Minibinder design against GldH

A loop proline, flanked by valine and phenylalanine side chains, marked the site studied on the Bacteroidota gliding motility lipoprotein GldH. Binding was never measured: all structures and outcomes here came from a structure prediction model.

Target sequence: MRKALILFLLLAACTKGLLYSSYQAVPSDGWDKNERLLFEYTSADSVGLHNLFITIRNDESFPYSNLFLITTITFPGGNELQDTLEYAMAEPDGRWLGSGMGGVKESKLWYKENVVFPENGVYRIHIAHAMRHNGEEQGIDRLQGITDVGLEIEKAE

Starting binder, 87 residues: MTEEELKELFKKLNVDYYIEDDGEGKIYLEYVDKDKLKFIIKAILEDGKIYYKLDTYSNISEEDRKKFVELYKALKEYFEEKEKEKQ

Backbone model:
């Protein structure tokens, strides 16, 4: 009986502090390099700390071991903050790092830690892929194998 | 807010700063308290847009976060006025 109570408390703790969670499906014909997925978060806490995560779902048609992303946060007042991100999606031996029993794997990736949202209002977060062909400067026009992209925002301690 | 008013605010809040202001402004702020880096704000005005890099470190106090927000708002006001003067 105490084990079940402890498990319940752990599950509740895993959801504590979640302020935002949203997912967007990537078109079945691929993720266009010029398509920026938009997530809108309304903040009313100008001094709190937040942790931001990007959730990626991929299927077996994703042919790379890494994923490169460009993110832009547009503040309510119009100011922008941009990041270029690289994530491992598979071990060197090809084993997926994401979780899931089917043909779709989900990865919860650290995006930003200890973020203050200094303005109240709507923040727009755009996420685009920045994948390139091996050894080429030009990006991949249409990325296959990413099925969904999500953004999660949590209170930090 | 003028550049002189910004500098007075930086001194009041005990923030280290660097200002490069030759038409296209760059401002770098660094706050260290008790030998620990608390936050960094970099702001660059380029081609009529303001770009920020905002770094806040773990274990910053609520007072430090209030300083961070106050500095960010002052920079926003400064650059917005600078952009209006160009038009």
């Amino acid at each position: 009986m105490r084990k079940a109570l402890i498990l319940f408390l752990l599950l509740a703790a895993c959801t504590k502090g979640l302020l935002y969670s949203s997912y967007q499906a990537v078109p079945s014909d691929g993720w266009d390099k010029n398509e920026r997925l938009l997530f809108e978060y309304t903040s009313a806490d100008s001094v709190g700390l937040h942790n931001l995560f990007i959730t990626i779902r991929n299927d077996e048609s994703f042919p790379y071991s890494n994923l490169f992303l460009i993110t832009t946060i547009t503040f309510p007042g119009g100011n922008e903050l941009q990041d270029t991100l690289e994530y491992a999606m598979a071990e060197p031996d090809g084993r997926w790092l994401g979780s899931g029993m089917g043909g779709v794997k989900e990865s919860k990736l650290w995006y930003k830690e200890n973020v203050v949202f200094p303005e109240n209002g709507v923040y727009r977060i755009h996420i685009a892929h920045a994948m390139r062909h091996n050894g080429e400067e030009q990006g991949i026009d249409r990325l296959q194998g990413i099925t969904d992209v999500g953004l999660e925002i949590e209170k930090a301690e | 807010m003028t550049e002189e008013e910004l500098k007075e605010l930086f001194k009041k809040l005990n923030v280290d700063y660097y200002i490069e202001d030759d038409g296209e402004g760059k401002i770098y702020l660094e706050y260290v308290d008790k030998d620990k880096l608390k936050f960094i704000i970099k702001a660059i005005l380029e081609d009529g847009k303001i770009y920020y890099k905002l770094d806040t470190y773990s274990n910053i106090s609520e007072e430090d976060r209030k300083k961070f927000v106050e500095l960010y708002k002052a920079l926003k006001e400064y650059f917005e006025e600078k952009e209006k003067e160009k038009q």

Each trial made replacements in the template, the best design up to that point. Replaced residues always belong to the binder, and target residues are marked as such.

Trial 1 made Y52→F + I60→L, in strand 4 and a loop. Neither old residue had known partners, since the starting design could not be placed reliably on the target. The variant was a poorer predicted binder and was dropped. Its placement was also uncertain, so contacts offered no explanation.

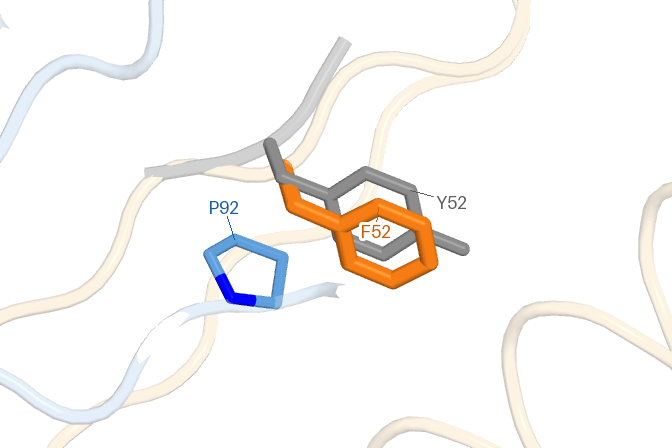
Y52→F near target P92, with the old binder laid onto the new pose (old side chain gray, new orange, target residues blue). In every panel, a dashed line is a polar contact in that particular model; the discussion ignores those that don't recur across predictions.

Trial 2 introduced T56→V + S58→K + K66→L in strand 4, the following loop and helix 2, again without known contacts. Predicted affinity rose, and this became the template. The binder now docked, with V56 against target L49 and N114, L66 against target V47, and K58 grazing target N114. The two new nonpolar side chains probably suited this hydrophobic patch, though neither was tested alone.

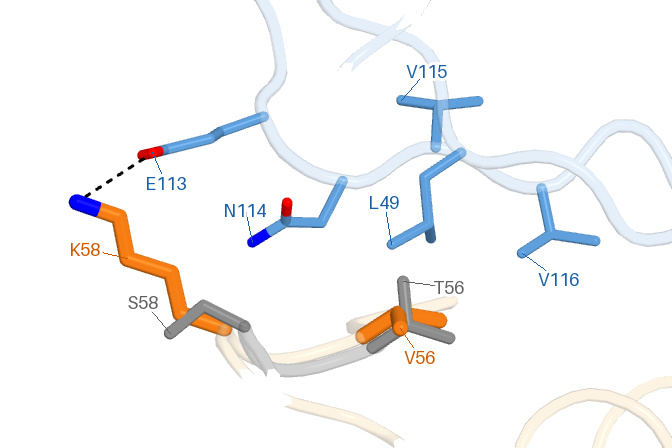
T56→V and S58→K near target L49, N114 and V116.

Trial 3 put K49→S + I50→Y + Y51→M into strand 4. The old residues all met target E80, through a salt bridge, a hydrogen bond between backbones and a light touch, respectively. The calculation strongly disfavored the variant. No reliable pose remained, perhaps partly because the charge pair was gone.

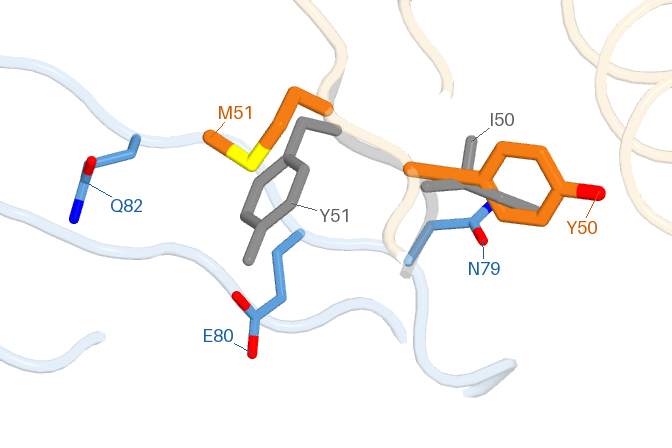
I50→Y and Y51→M beside target N79, E80 and Q82.

Trial 4 altered helix 2 with R65→V + F68→W + Y72→M. R65 had hydrogen-bonded to the backbone of target V47 and rested on target L49, while F68 met target V116. Y72 had covered target F75, P118 and E119, hydrogen-bonding to target N79 and E119. Predicted affinity fell sharply. Docking became uncertain, plausibly because valine and methionine could not supply those hydrogen bonds.

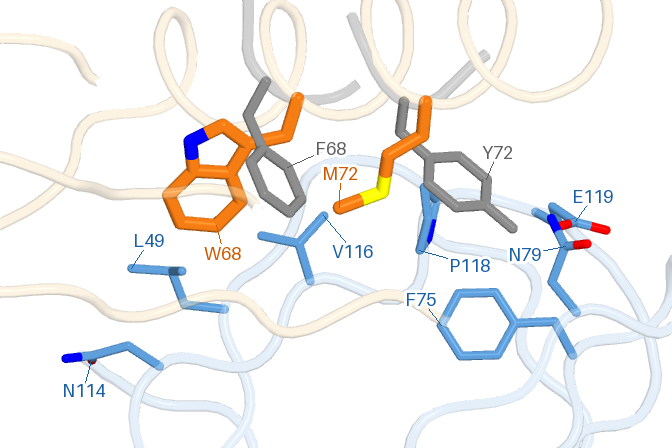
Y72→M and F68→W laid onto the earlier pose, near target F75, V116, P118 and E119.

Trial 5 paired R65→E + V69→A, where R65 had reached target V47 and L49, and V69 lay against target P118. The pair was computed to be very unfavorable. The complex lost its definition, possibly because glutamate cannot donate arginine's hydrogen bond and alanine would cover less of the proline.

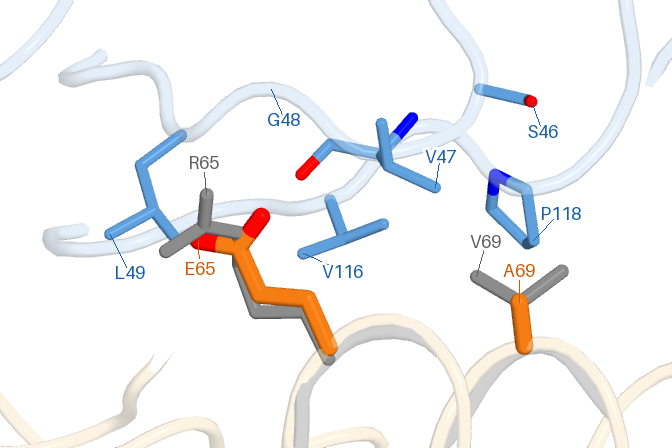
R65→E and V69→A laid onto the earlier pose, near target V47, L49 and P118.

Trial 6 tested I50→M + L54→F in strand 4. The backbone of I50 had paired with that of target E80, and L54 sat against target F75 and L81. The variant was predicted to bind more weakly, leaving the template unchanged. It had no dependable pose; the phenyl ring may have fitted leucine's space poorly.

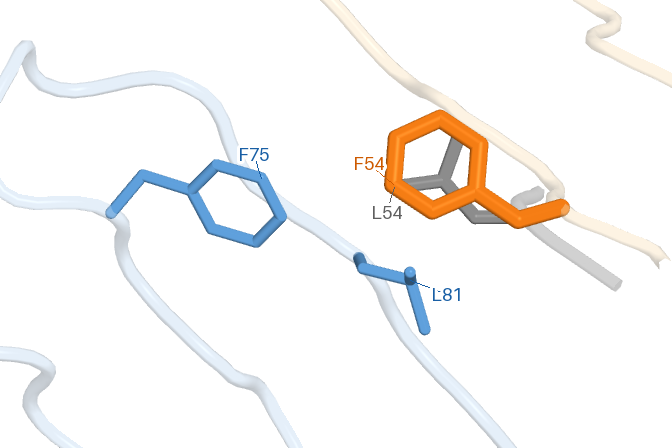
L54→F beside target F75 and L81.

Trial 7 combined Y51→F + Y52→I + I60→T. Y51 had brushed target E80, and I60 leaned on target L49. Y52 had packed against and hydrogen-bonded to target N79, while pairing backbones with target E80. The result was a far better predicted binder and became the template. I52 made a backbone hydrogen bond to target N79, whereas F51 and T60 made only glancing contacts. Elsewhere, L54, R65 and K76 gained packing on target P118, V47 and G77, respectively. L54 left target L81, V56 left target N114, and Y72 lost its bond to target N79. The gain may therefore have reflected a resettling of the whole interface.

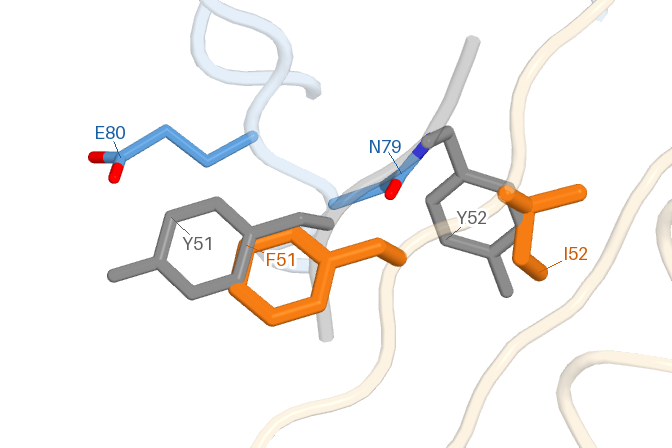
Y52→I and Y51→F beside target N79 and E80.

Trial 8 made Y18→N + K53→D. Y18, in strand 1, had no lasting target contact, and K53, in strand 4, skimmed target L81. The calculation favored the pair, which was carried forward. The contacts stayed the same and did not explain why.

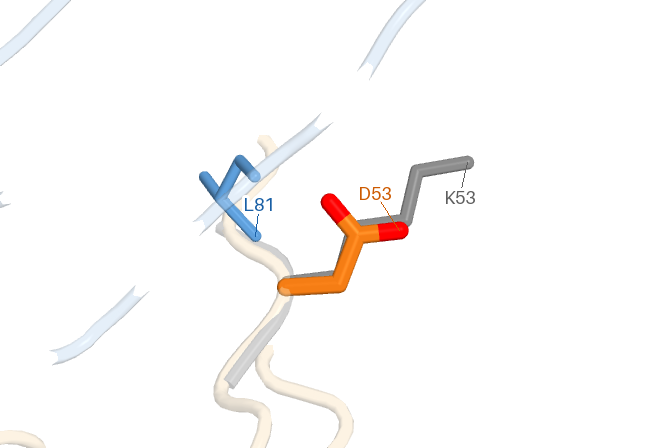
K53→D next to target L81.

Trial 9 brought in R65→Q + Y72→D. R65 now lay across target V47, L49 and V116, and Y72 across target F75, P118 and E119, each making a hydrogen bond. Much weaker binding was predicted. The binder could no longer be placed with confidence. Both shorter side chains probably gave up packing, and aspartate may have repelled target E119.

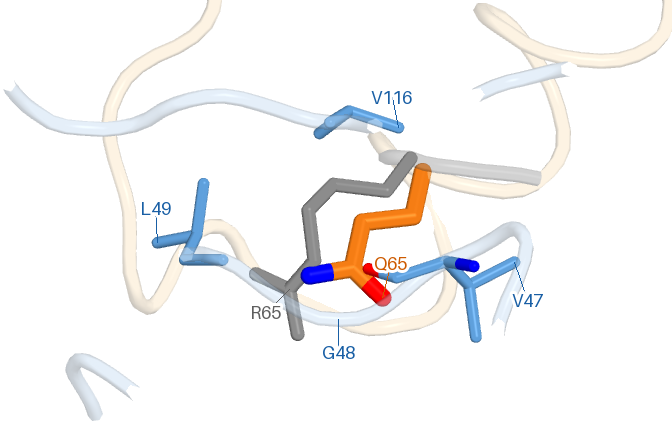
R65→Q laid onto the earlier pose, near target V47, L49 and V116.

Trial 10 applied F68→Y + V69→G to helix residues resting on target V116 and P118, respectively. Predicted affinity fell steeply. No clear pose emerged. Glycine removes a side chain and tends to loosen helices, and the added hydroxyl may have suited the nonpolar surface badly.

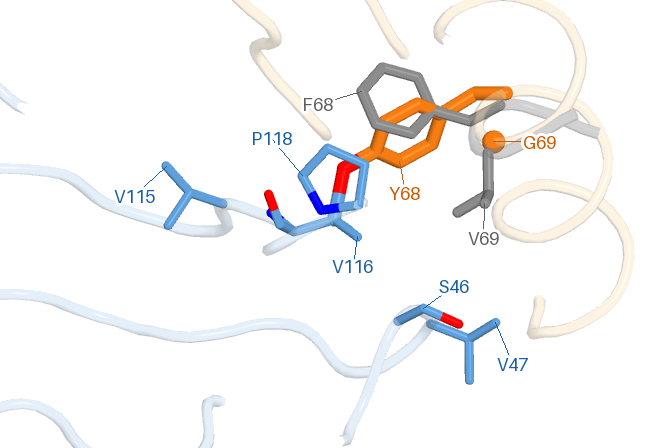
F68→Y and V69→G near target V47, V116 and P118.

Trial 11 tried F51→L + Y72→F. F51 had grazed target N79 and E80, while Y72 combined ring packing with a hydrogen bond to target E119. This was a much poorer predicted binder. L51 kept the light contacts and F72 kept the packing, but the hydrogen bond vanished. The missing hydroxyl was thus the likeliest cause, although a role for L51 could not be excluded.

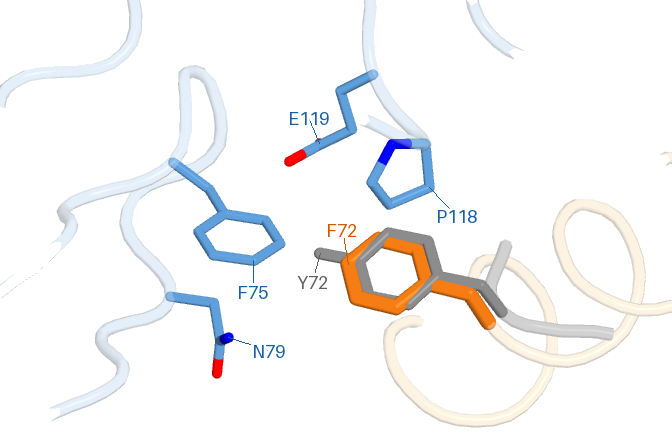
Y72→F among target F75, N79, P118 and E119.

Trial 12 comprised V56→I + Y57→R + K73→R. In strand 4, V56 had contacted target L49 and V116, and Y57 brushed target L49 and N114. K73, in helix 2, just reached target P118. The set was strongly disfavored by the calculation. I56 and R57 both lost target L49, I52 lost its bond to target N79, and L54 left target P118. These losses apparently outweighed new contacts, including hydrogen bonds from R73 to the backbone of target P118 and from Y72 to target N79.

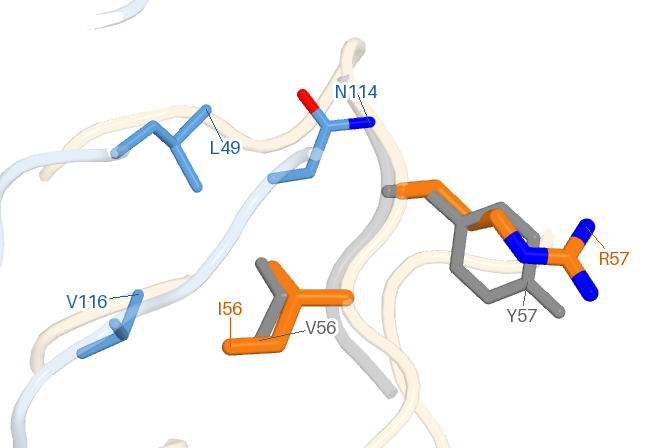
V56→I and Y57→R near target L49, N114 and V116.

Trial 13 made F51→Y + I52→V + T60→F. I52 had lain against target N79 and bonded to it through its backbone. F51 had lightly touched target N79 and E80, and T60 target L49. The variant was predicted to bind far more weakly. With its pose unresolved, contacts could not single out a cause.

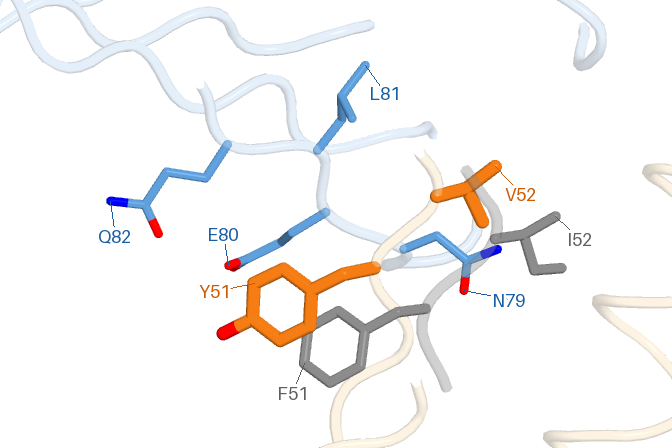
I52→V and F51→Y along target N79, E80, L81 and Q82.

Trial 14 joined E30→K + F68→L. E30, in strand 2, had no persistent target partner, and F68 rested on target V116. Tighter binding was predicted, and the variant became the template. L68 still met target V116, K30 made no steady contact, and L54 lost target F75. An aromatic ring thus seemed unnecessary at binder position 68, but the contacts did not account for the gain.

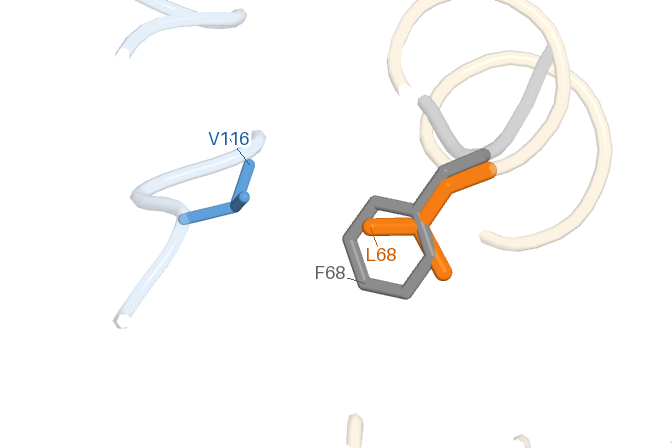
F68→L beside target V116.

Trial 15 placed N18→H + N59→D in strand 1 and a loop, where neither asparagine steadily touched the target. Predicted affinity was essentially unchanged, and the template was retained. The new residues formed no lasting contacts either, which probably explained the indifference.

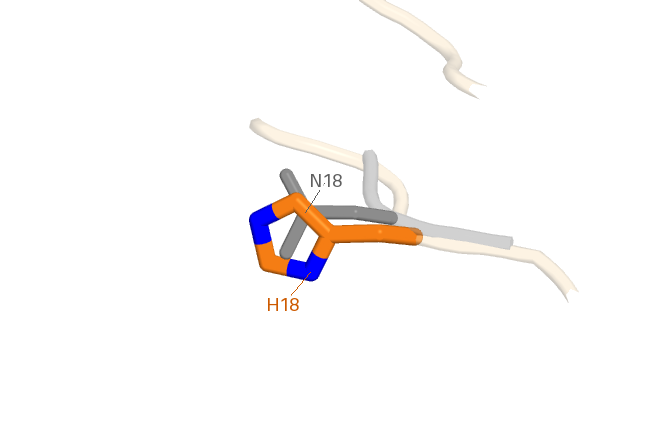
N18→H, with no target residue close enough to draw.

Trial 16 tested I50→L + V69→W. I50 had skimmed target N79 and E80, and V69 sat on target P118. The replacements were computed to be highly unfavorable. The docking became unreliable, perhaps because tryptophan was too bulky to lie between the helix and the proline.

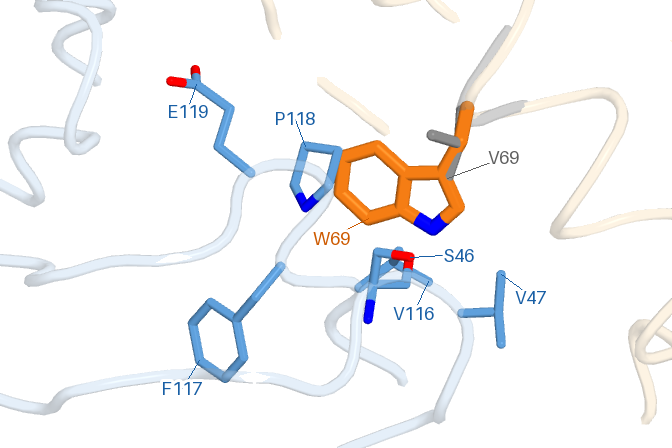
V69→W laid onto the earlier pose, near target V47, V116 and P118.

Trial 17 changed helix 2 with Y72→K + K76→T. Y72 had engaged target F75, P118 and E119, and K76 had rested on target G77. Predicted affinity fell a long way. No pose could be trusted; lysine probably could not stand in for the tyrosine ring, and threonine may have been too short to reach the glycine.

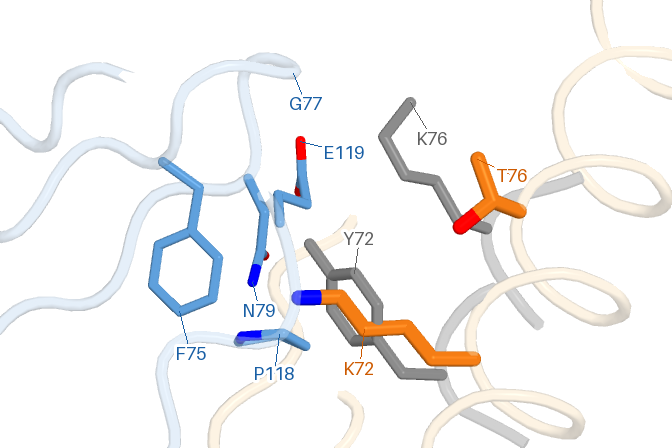
Y72→K and K76→T laid onto the earlier pose, near target F75, G77, P118 and E119.

The best design came from trial 14 and was a far better predicted binder than the start. It carried Y18→N + E30→K + Y51→F + Y52→I + K53→D + T56→V + S58→K + I60→T + K66→L + F68→L, and its interface was modelled with confidence.

Final binder: MTEEELKELFKKLNVDYNIEDDGEGKIYLKYVDKDKLKFIIKAILEDGKIFIDLDVYKNTSEEDRLKLVELYKALKEYFEEKEKEKQ

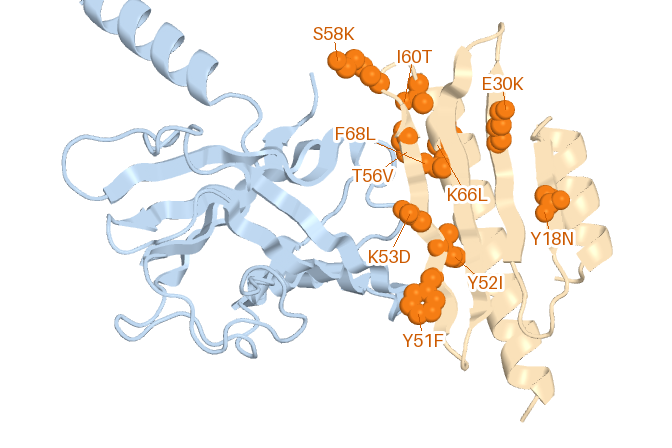
The final complex, with the target pale blue, the binder pale orange and side chains that differ from the start as orange spheres.

The predictions favored a binder whose strand 4 and helix 2 covered target V47, L49, V116 and P118 with moderately sized aliphatic side chains: L54, V56, L66, L68 and V69. They also favored residues that both packed and hydrogen-bonded, namely R65, bonded to the backbone of target V47, and Y72, with its ring on target F75 and P118 and its hydroxyl at target E119. The backbone of I52 bonded to target N79, while D53, E62 and K76 added packing on target L81, V47 and G77, respectively.

Because replacements always came in groups, preferences at single positions remained inferences. Within that limit, the calculations argued against replacing binder R65 or Y72, even Y72 with phenylalanine, against shrinking or greatly enlarging V69, and against extra bulk at L54 or V56. At binder position 68, they favored designs with leucine or phenylalanine over those with tyrosine or tryptophan.